# An antibody Fv against an archaeal DUF1922 domain-containing protein

Target: MARLKFKKKCNICKDEWVIVHPREYTICTKCHMKQIFSEEITAKKYEFLNISKRLYEQSRFLRNIRQAYLMYKNLTAKQISAFKDTVKKVKEGKDDSE

Starting Fv, with heavy and light chains each numbered sequentially: VH: EVQLVESGGGLVQPGGSLRLSCAASEFTFSNSAMSWVRQAPGKGLEWVSVINYKNKTRYADSVKGRFTISRDNSKNTLYLQMNSLRAEDTGVYYCARLFVQILKYWGQGTLVTVSS VL: DIQMTQSPSSLSASVGDRVTITCQASQDIWYDLNWYQQKPGKAPKLLIFDASKLQTGVPSRFSASGSGTDFTFTISSLQPEDIATYYCHQSRYYPQTFGQGTRLEIK

Predicted structure:
């Protein structure tokens, strides 16, 4: 059974329709990219986040991890592992990104 | 680290005008949402206005029609044009940068006094 | 507009005491509740975001919990440097709104 999703306008630009789960913040890919590329990531431990913008555009999960780092300046080992796994899947064309 | 420096505060008569500036550095200003928050003497914080990266704006009802938030991305500067000033507009005005809709980074504020 | 009701308005406590401040939203704001510390003459500083997450560099004696409409902020063992006014803030809806503040003093 497919999970229930909603079509709502992006909360930032108000121009783009986005399909979201009930509790997800409604943000389009373009606006999300602007948000997560508003700061550089320079900490050596987190250099693995400095992947191409194209990969981030293809995966909301990757964007969410970068956002979490920028907000908290830290990631859990589980988040790091999941990020790296998802990067591999996106490069192979296996990840479902919007 | 993110830096925000407000300027342009001062003493002004009721009905007068004043323009505040906020110089921003150490982040990509053009990608960021910015806000003004004020605080009357001895009182709490009041959100005033926001401008996002697409220049969409919102205002508190108390200032709507009198204040205009704007930005100049070439100068990394946020502005607040305040017209028809009233005594109740007196306070410290903070520039703030939003991240994920949260007022995460704040300047040190500039004082506006509206008094006859 | 979302009204944020913060309690108490002021409070005096001794070093080492547990301090609790509450905040109630007039509508469901999910987890979009943040806590700020403002020391006299200074700008507010973000301590806690998303109801319970400590900002980097914030001492572990600070904590918070809650969701929906009812939120709690706690200092487990009050220190002299914690003299400040504390504000809750909802960031889910515009206009964004703050509680009226809790002025904390040390006896």
């Amino acid at each position: 059974m497919a999970r229930l999703k909603f079509k709502k306008k992006c909360n930032i630009c108000k121009d783009e329709w986005v399909i979201v789960h009930p509790r997800e913040y409604t943000i389009c890919t373009k606006c999300h990219m602007k948000q997560i590329f508003s700061e550089e990531i320079t900490a050596k431990k987190y250099e693995f986040l400095n992947i191409s913008k194209r990969l981030y555009e293809q995966s909301r999960f990757l964007r969410n991890i970068r956002q979490a780092y920028l907000m908290y300046k830290n990631l859990t080992a589980k988040q790091i592992s999941a990020f790296k796994d998802t990067v591999k899947k996106v490069k192979e064309g296996k990840d479902d990104s919007e | 680290e993110v830096q925000l420096v407000e300027s342009g505060g001062g003493l002004v008569q009721p009905g007068g005008s004043l323009r505040l500036s906020c110089a921003a550095s150490e982040f990509t200003f053009s990608n960021s949402a910015m806000s003004w928050v004020r605080q009357a003497p001895g009182k709490g914080l009041e959100w005033v206005s926001v401008i996002n990266y697409k220049n969409k704006t919102r205002y508190a009802d108390s200032v709507k029609g009198r204040f205009t938030i704007s930005r100049d991305n070439s100068k990394n500067t946020l502005y607040l044009q305040m017209n028809s000033l009233r005594a109740e507009d007196t306070g410290v005005y903070y520039c703030a940068r939003l991240f994920v809709q949260i007022l995460k980074y704040w300047g040190q504020g500039t004082l506006v006094t509206v008094s006859s | 507009d979302i009204q944020m009701t913060q309690s108490p308005s002021s409070l005096s406590a001794s070093v080492g005491d547990r301090v609790t401040i509450t905040c109630q939203a007039s509508q469901d704001i999910w987890y979009d509740l943040n806590w700020y510390q403002q020391k006299p003459g200074k700008a507010p500083k973000l301590l806690i975001f998303d109801a319970s997450k400590l900002q980097t560099g914030v001492p572990s004696r600070f904590s918070a919990s809650g969701s929906g409409t009812d939120f709690t902020f706690t200092i487990s063992s009050l220190q002299p440097e914690d003299i400040a006014t504390y504000y809750c803030h909802q960031s889910r809806y515009y206009p964004q709104t703050f509680g009226q503040g809790t002025r904390l003093e040390i006896k």

All structures and binding effects here are predictions from modelled interfaces, not measurements.

## Round 1: heavy T28S/R58Q, light F49L/T56Y

What happens when four scattered contacts change together? Heavy Thr28 touches target Ser38, and heavy Arg58 sits near the like-charged target Lys14. Light Phe49 rests against target Met71 and Tyr72, while light Thr56 hydrogen-bonds to that tyrosine's backbone.

The combination is predicted to impair binding. Heavy Ser28 and light Leu49 keep their partners, but light Tyr56 trades the hydrogen bond for contact with target Lys73, perhaps outweighing any relief from charge repulsion.

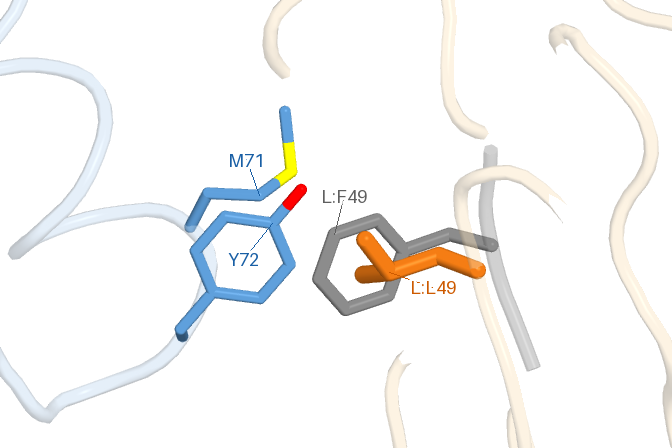
Light F49L beside target Met71 and Tyr72, with the old side chain gray, the new one orange and target residues blue. Only one of the repeated predictions is pictured each time, with dashes for its possible hydrogen bonds; some don't hold up in repeat predictions, and the text doesn't count them.

## Round 2: heavy F27T/K54I

How does the Fv respond to threonine at 27 and isoleucine at 54? Heavy Phe27 grazes target Ser38 and Glu39; heavy Lys54 touches target Cys13 and forms a salt bridge with Asp15.

The predicted effect is strongly negative. Heavy Ile54 meets target Ile12 and Cys13 but cannot pair with a charge. Heavy Thr28 also loses its backbone-to-backbone bond with target Ser38, so either mutation could be responsible.

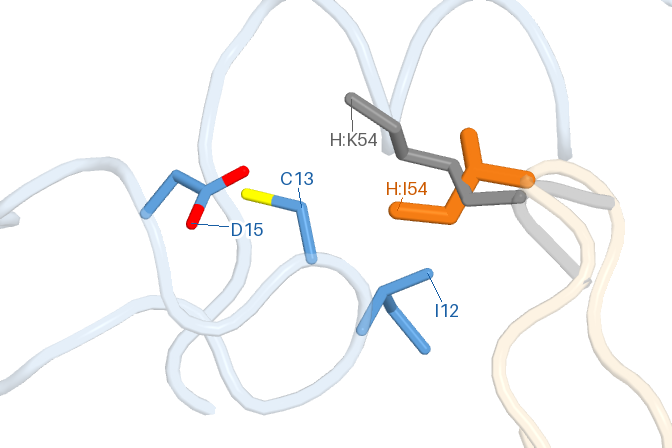
Heavy K54I with target Ile12, Cys13 and Asp15.

## Round 3: heavy N31Q/K104W

What do larger side chains do here? Heavy Asn31 contacts target Lys34 and Ser38 and hydrogen-bonds to Phe37's backbone. Heavy Lys104 lies against target Met71, bonding to its backbone and Leu70's.

By the model, this variant is far less likely to bind. Heavy Gln31 retains only target Lys34, and heavy Trp104 only its packing on target Met71. The lost hydrogen bonds probably matter.

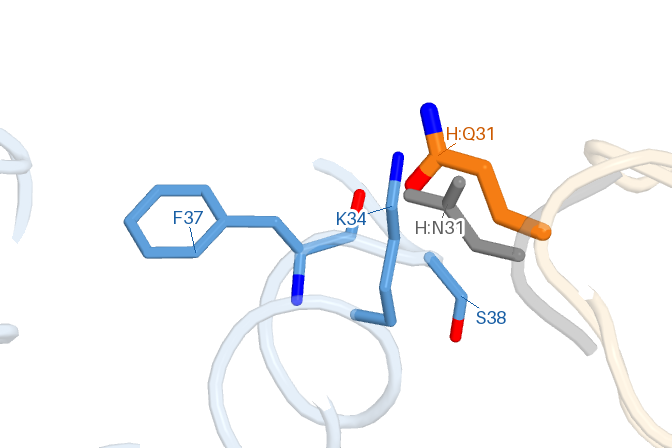
Heavy N31Q with target Lys34, Phe37 and Ser38.

## Round 4: heavy N31Y/K54Q/F99H, light T56Q

What if heavy Phe99 changes along with three polar contacts? Its ring sits against target Gln35, Gln67, Leu70 and Met71. Heavy Asn31, heavy Lys54 and light Thr56 bond to target Phe37, Asp15 and Tyr72, respectively.

These mutations are predicted to impair binding. The Fv docks differently, with heavy His99 against target Asn50, suggesting that the original site has lost too many anchors.

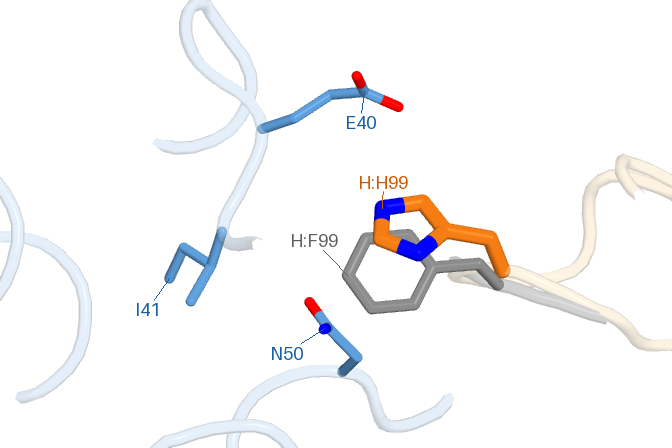
Heavy F99H with target Glu40, Ile41 and Asn50, the earlier binder overlaid on the new pose.

## Round 5: heavy Y53P/F99M

What follows from replacing two aromatic rings? Heavy Tyr53 lies against target Ile12, Cys31 and Lys34, and heavy Phe99 covers the patch around target Leu70.

Predicted binding is greatly impaired. The model finds no reliable docking arrangement, so the cause is uncertain, though proline may distort CDR-H2 and methionine lacks a ring's flat surface.

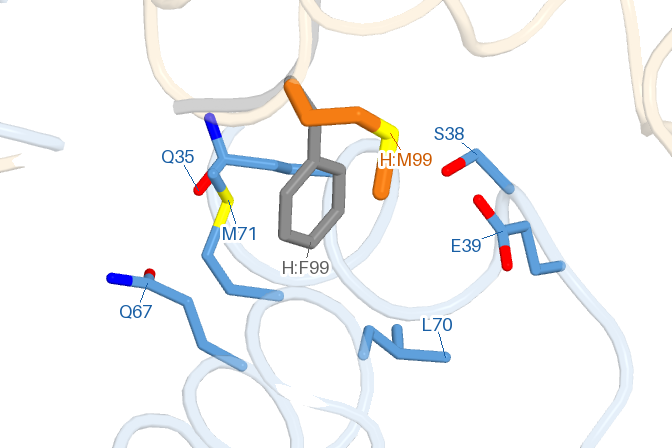
Heavy F99M, overlaid on the earlier pose, with target Gln35, Ser38, Glu39, Gln67, Leu70 and Met71.

## Round 6: heavy Y53S, light W30Y

How do smaller residues fare in place of heavy Tyr53, on target Ile12, Cys31 and Lys34, and light Trp30, on target Arg23?

The predicted effect is negative. Light Tyr30 adds target Pro22, but heavy Ser53 offers only a hydrogen bond to target Lys34, probably a poor exchange for the ring's packing. The salt bridge to target Asp15 passes from heavy Lys54 to Lys56.

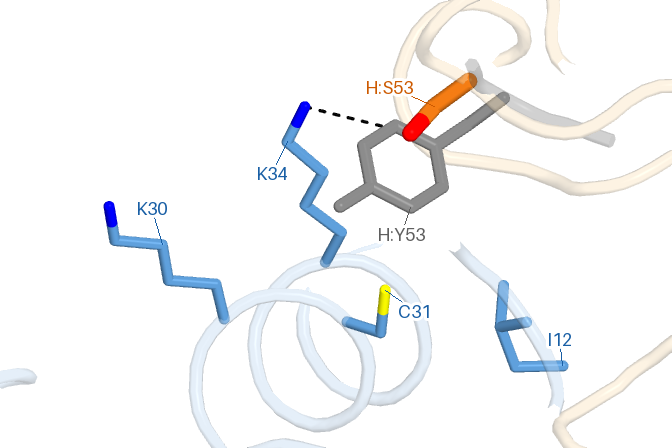
Heavy Y53S with target Ile12, Lys30, Cys31 and Lys34.

## Round 7: heavy F27V/K54A

What about small nonpolar replacements for heavy Phe27, at the fringe of target Ser38 and Glu39, and heavy Lys54, which pairs with target Asp15?

The variant is less likely to bind, by the model. Neither new residue holds a steady contact. As in round 2, both the salt bridge and heavy Thr28's backbone pairing with target Ser38 disappear, leaving two plausible causes.

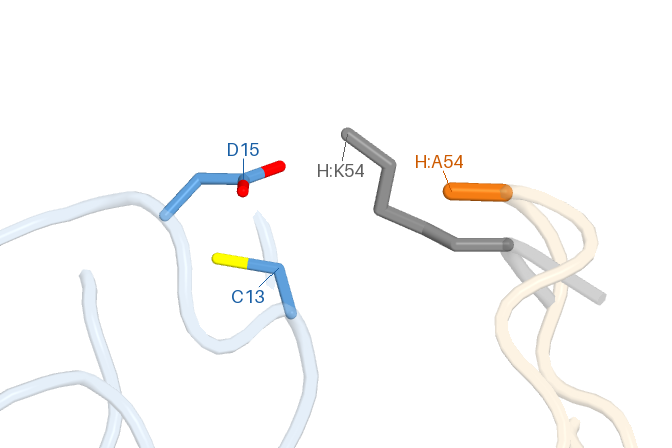
Heavy K54A with target Cys13 and Asp15.

## Round 8: heavy V100M

What does a longer side chain do at heavy Val100, which touches only target Gln67?

It is predicted to improve binding, and V100M enters the parent sequence. Heavy Met100 reaches target Tyr25, Ile27 and Gln35 as well as Gln67, and its backbone hydrogen-bonds to Gln35. Flexible, nonpolar methionine seems to fill space that valine leaves empty.

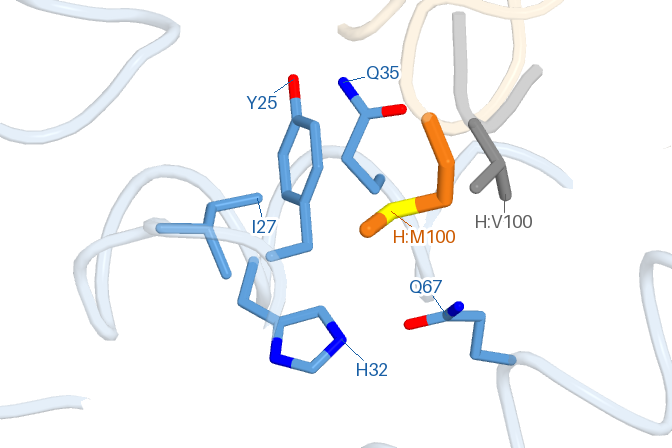
Heavy V100M with target Tyr25, Ile27, His32, Gln35 and Gln67.

## Round 9: heavy T28I, light Q96W

How does extra hydrophobic bulk suit these positions? Heavy Thr28 packs and pairs backbones with target Ser38; light Gln96 has no stable target contact.

The predicted effect is positive, and both mutations are kept. Heavy Ile28 makes the same contacts and light Trp96 still makes none, so the contacts leave the gain unexplained.

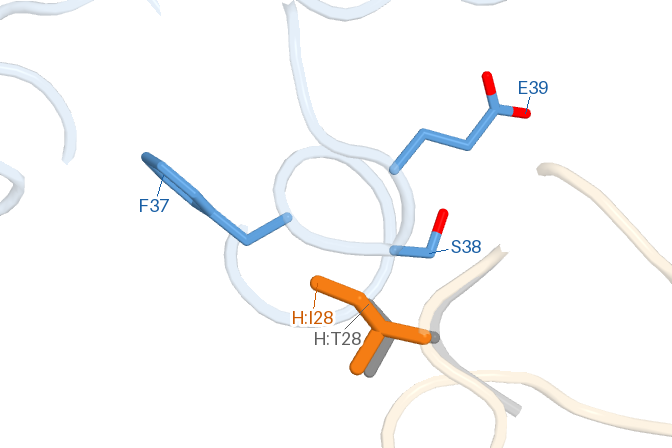
Heavy T28I with target Phe37, Ser38 and Glu39.

## Round 10: heavy A33S/R58Y/Q101L, light Q55M

What comes of changing these lightly engaged residues? Heavy Gln101 now touches target Ile12, heavy Arg58 skims target Lys14, and light Gln55 skims target Met71. Heavy Ala33 makes no steady contact.

The model finds this Fv more likely to bind, and all four mutations join the parent sequence. Heavy Leu101 lies against target Asn11 and Ile12, heavy Tyr53 regains Ile12, and light Tyr94 meets target Lys14. Better packing and less positive charge near that lysine may help, though no mutation is tested alone.

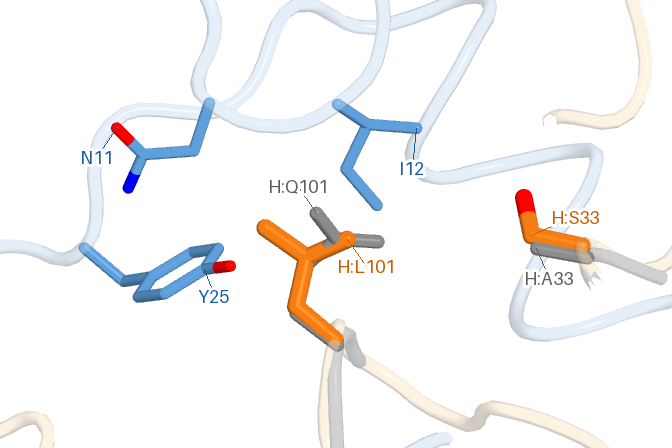
Heavy Q101L/A33S with target Asn11, Ile12 and Tyr25.

## Round 11: heavy F27K

What happens when heavy Phe27, which only brushes target Ser38 and Glu39, alone becomes lysine?

The mutation is predicted to impair binding. Heavy Lys27 finds no partner, heavy Ile28 loses its backbone pairing with target Ser38, and heavy Arg97 stops packing on target Glu39. The same losses accompany threonine and valine at 27, suggesting that phenylalanine supports the loop's shape.

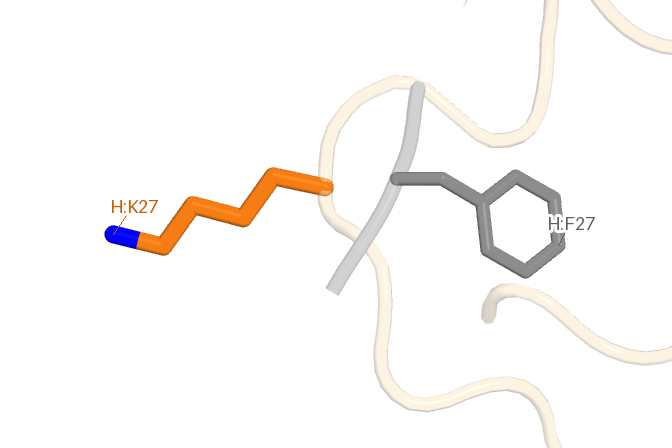
Heavy F27K, the earlier binder overlaid on the new pose, with no target residue close enough to draw.

## Round 12: heavy R97D/I102W, light F49A/M55Y

How does a charge reversal combine with resized side chains? Heavy Arg97 hydrogen-bonds to target Ser38 and forms a salt bridge with Glu39. Heavy Ile102, light Phe49 and, faintly, light Met55 touch target Met71; light Phe49 also meets target Tyr72.

The predicted effect is sharply negative. Heavy Trp102 and light Tyr55 both contact target Met71, but light Ala49 hardly reaches it and heavy Asp97 disengages. An acid probably suits the neighborhood of target Glu39 poorly, even though heavy Lys104 takes over the salt bridge.

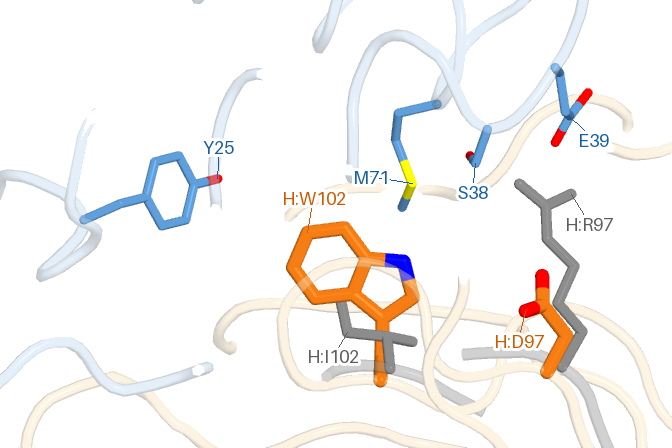
Heavy I102W/R97D with target Tyr25, Ser38, Glu39 and Met71.

## Round 13: heavy M100G/K104R

What if one side chain goes and another keeps its charge? Heavy Met100 spans target Tyr25, Ile27, Gln35 and Gln67, while heavy Lys104 bonds to the backbone of target Leu70 and Met71.

Binding is predicted to be impaired. Heavy Gly100 scarcely meets the target, and heavy Arg104 packs without those hydrogen bonds. Both losses may contribute.

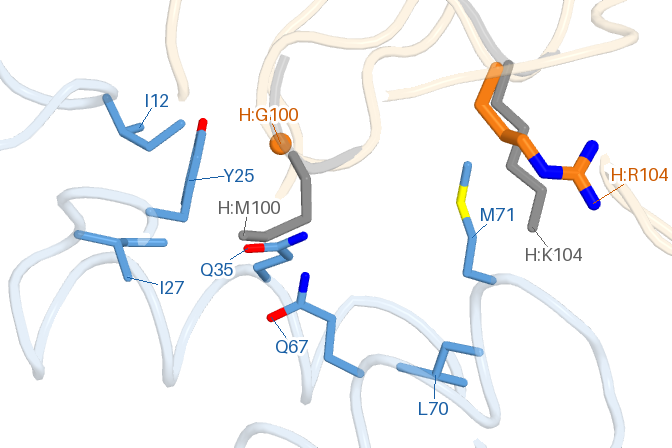
Heavy M100G/K104R with target Ile12, Tyr25, Ile27, Gln35, Gln67, Leu70 and Met71.

## Round 14: heavy N31R/F99S

How do arginine and serine serve in place of heavy Asn31, beside target Lys34, and heavy Phe99, against target Leu70 and Met71?

The Fv is much less likely to bind, by the model. No dependable pose emerges; charge repulsion at 31 and lost packing at 99 are only possible explanations.

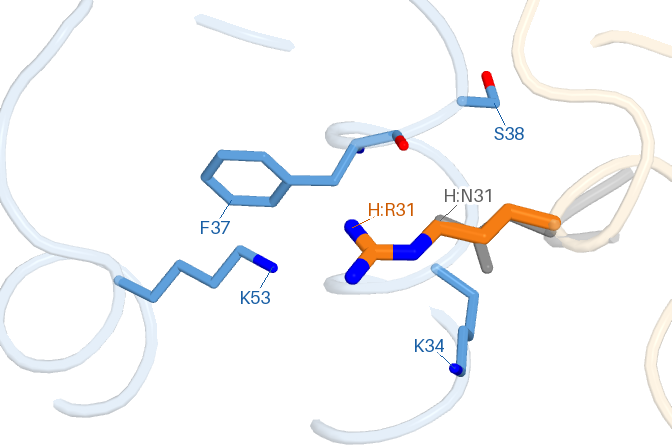
Heavy N31R, overlaid on the earlier pose, with target Lys34, Phe37, Ser38 and Lys53.

## Round 15: heavy I28L/N52R

What results from changing heavy Ile28, on target Ser38, and heavy Asn52, which hydrogen-bonds to target Ile12's backbone?

The pair is predicted to impair binding severely. Heavy Leu28 keeps its contacts, and heavy Arg52 even adds a bond to target Asn11's backbone. However, heavy Asn31 loses target Phe37 and light Tyr94 loses target Lys14. The contacts do not readily explain so large a drop.

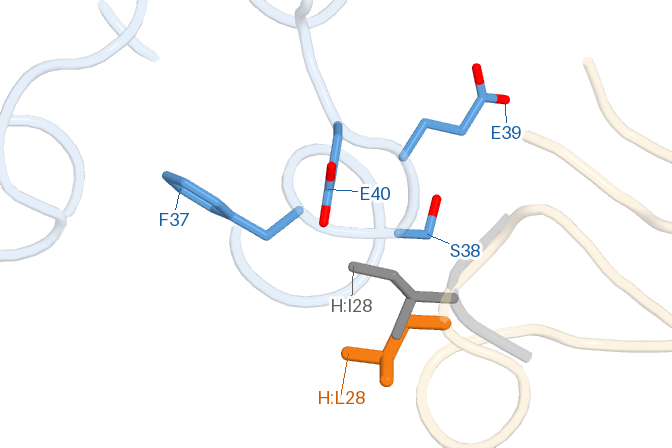
Heavy I28L with target Phe37, Ser38, Glu39 and Glu40.

## What does this target want from a binder?

The best design, from round 10, carries heavy T28I/A33S/R58Y/V100M/Q101L and light Q55M/Q96W. It has a confidently modelled interface and is predicted to bind far better than the start.

Its sequence: VH: EVQLVESGGGLVQPGGSLRLSCAASEFIFSNSSMSWVRQAPGKGLEWVSVINYKNKTYYADSVKGRFTISRDNSKNTLYLQMNSLRAEDTGVYYCARLFMLILKYWGQGTLVTVSS VL: DIQMTQSPSSLSASVGDRVTITCQASQDIWYDLNWYQQKPGKAPKLLIFDASKLMTGVPSRFSASGSGTDFTFTISSLQPEDIATYYCHQSRYYPWTFGQGTRLEIK

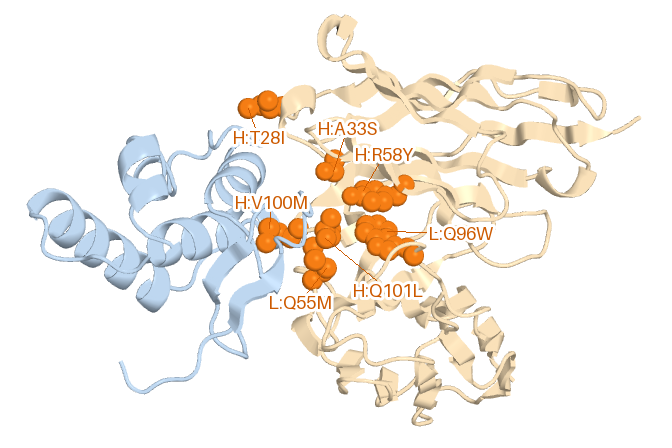
The final complex, with the target pale blue, the binder pale orange and mutated side chains as orange spheres.

The predictions favor a hydrophobic CDR-H3: heavy Phe99 and Ile102 on target Met71, heavy Leu101 on target Ile12, and especially the long heavy Met100 reaching target Tyr25 and Ile27. They also favor aromatic rings at heavy 53 and light 49 for packing, and at heavy 27, apparently for loop support.

Around this core, the preferred design pairs heavy Arg97 with target Glu39, and heavy Lys54 and Lys56 with target Asp15. Heavy Ile28, Asn31, Asn52 and Lys104 and light Thr56 hydrogen-bond to the target's backbone.

The predictions argue against shrinking the core side chains, placing an acid near target Glu39, or enlarging the residues whose side chains bond to its backbone. Most of this evidence comes from combined mutations; only heavy V100M and F27K are tested alone.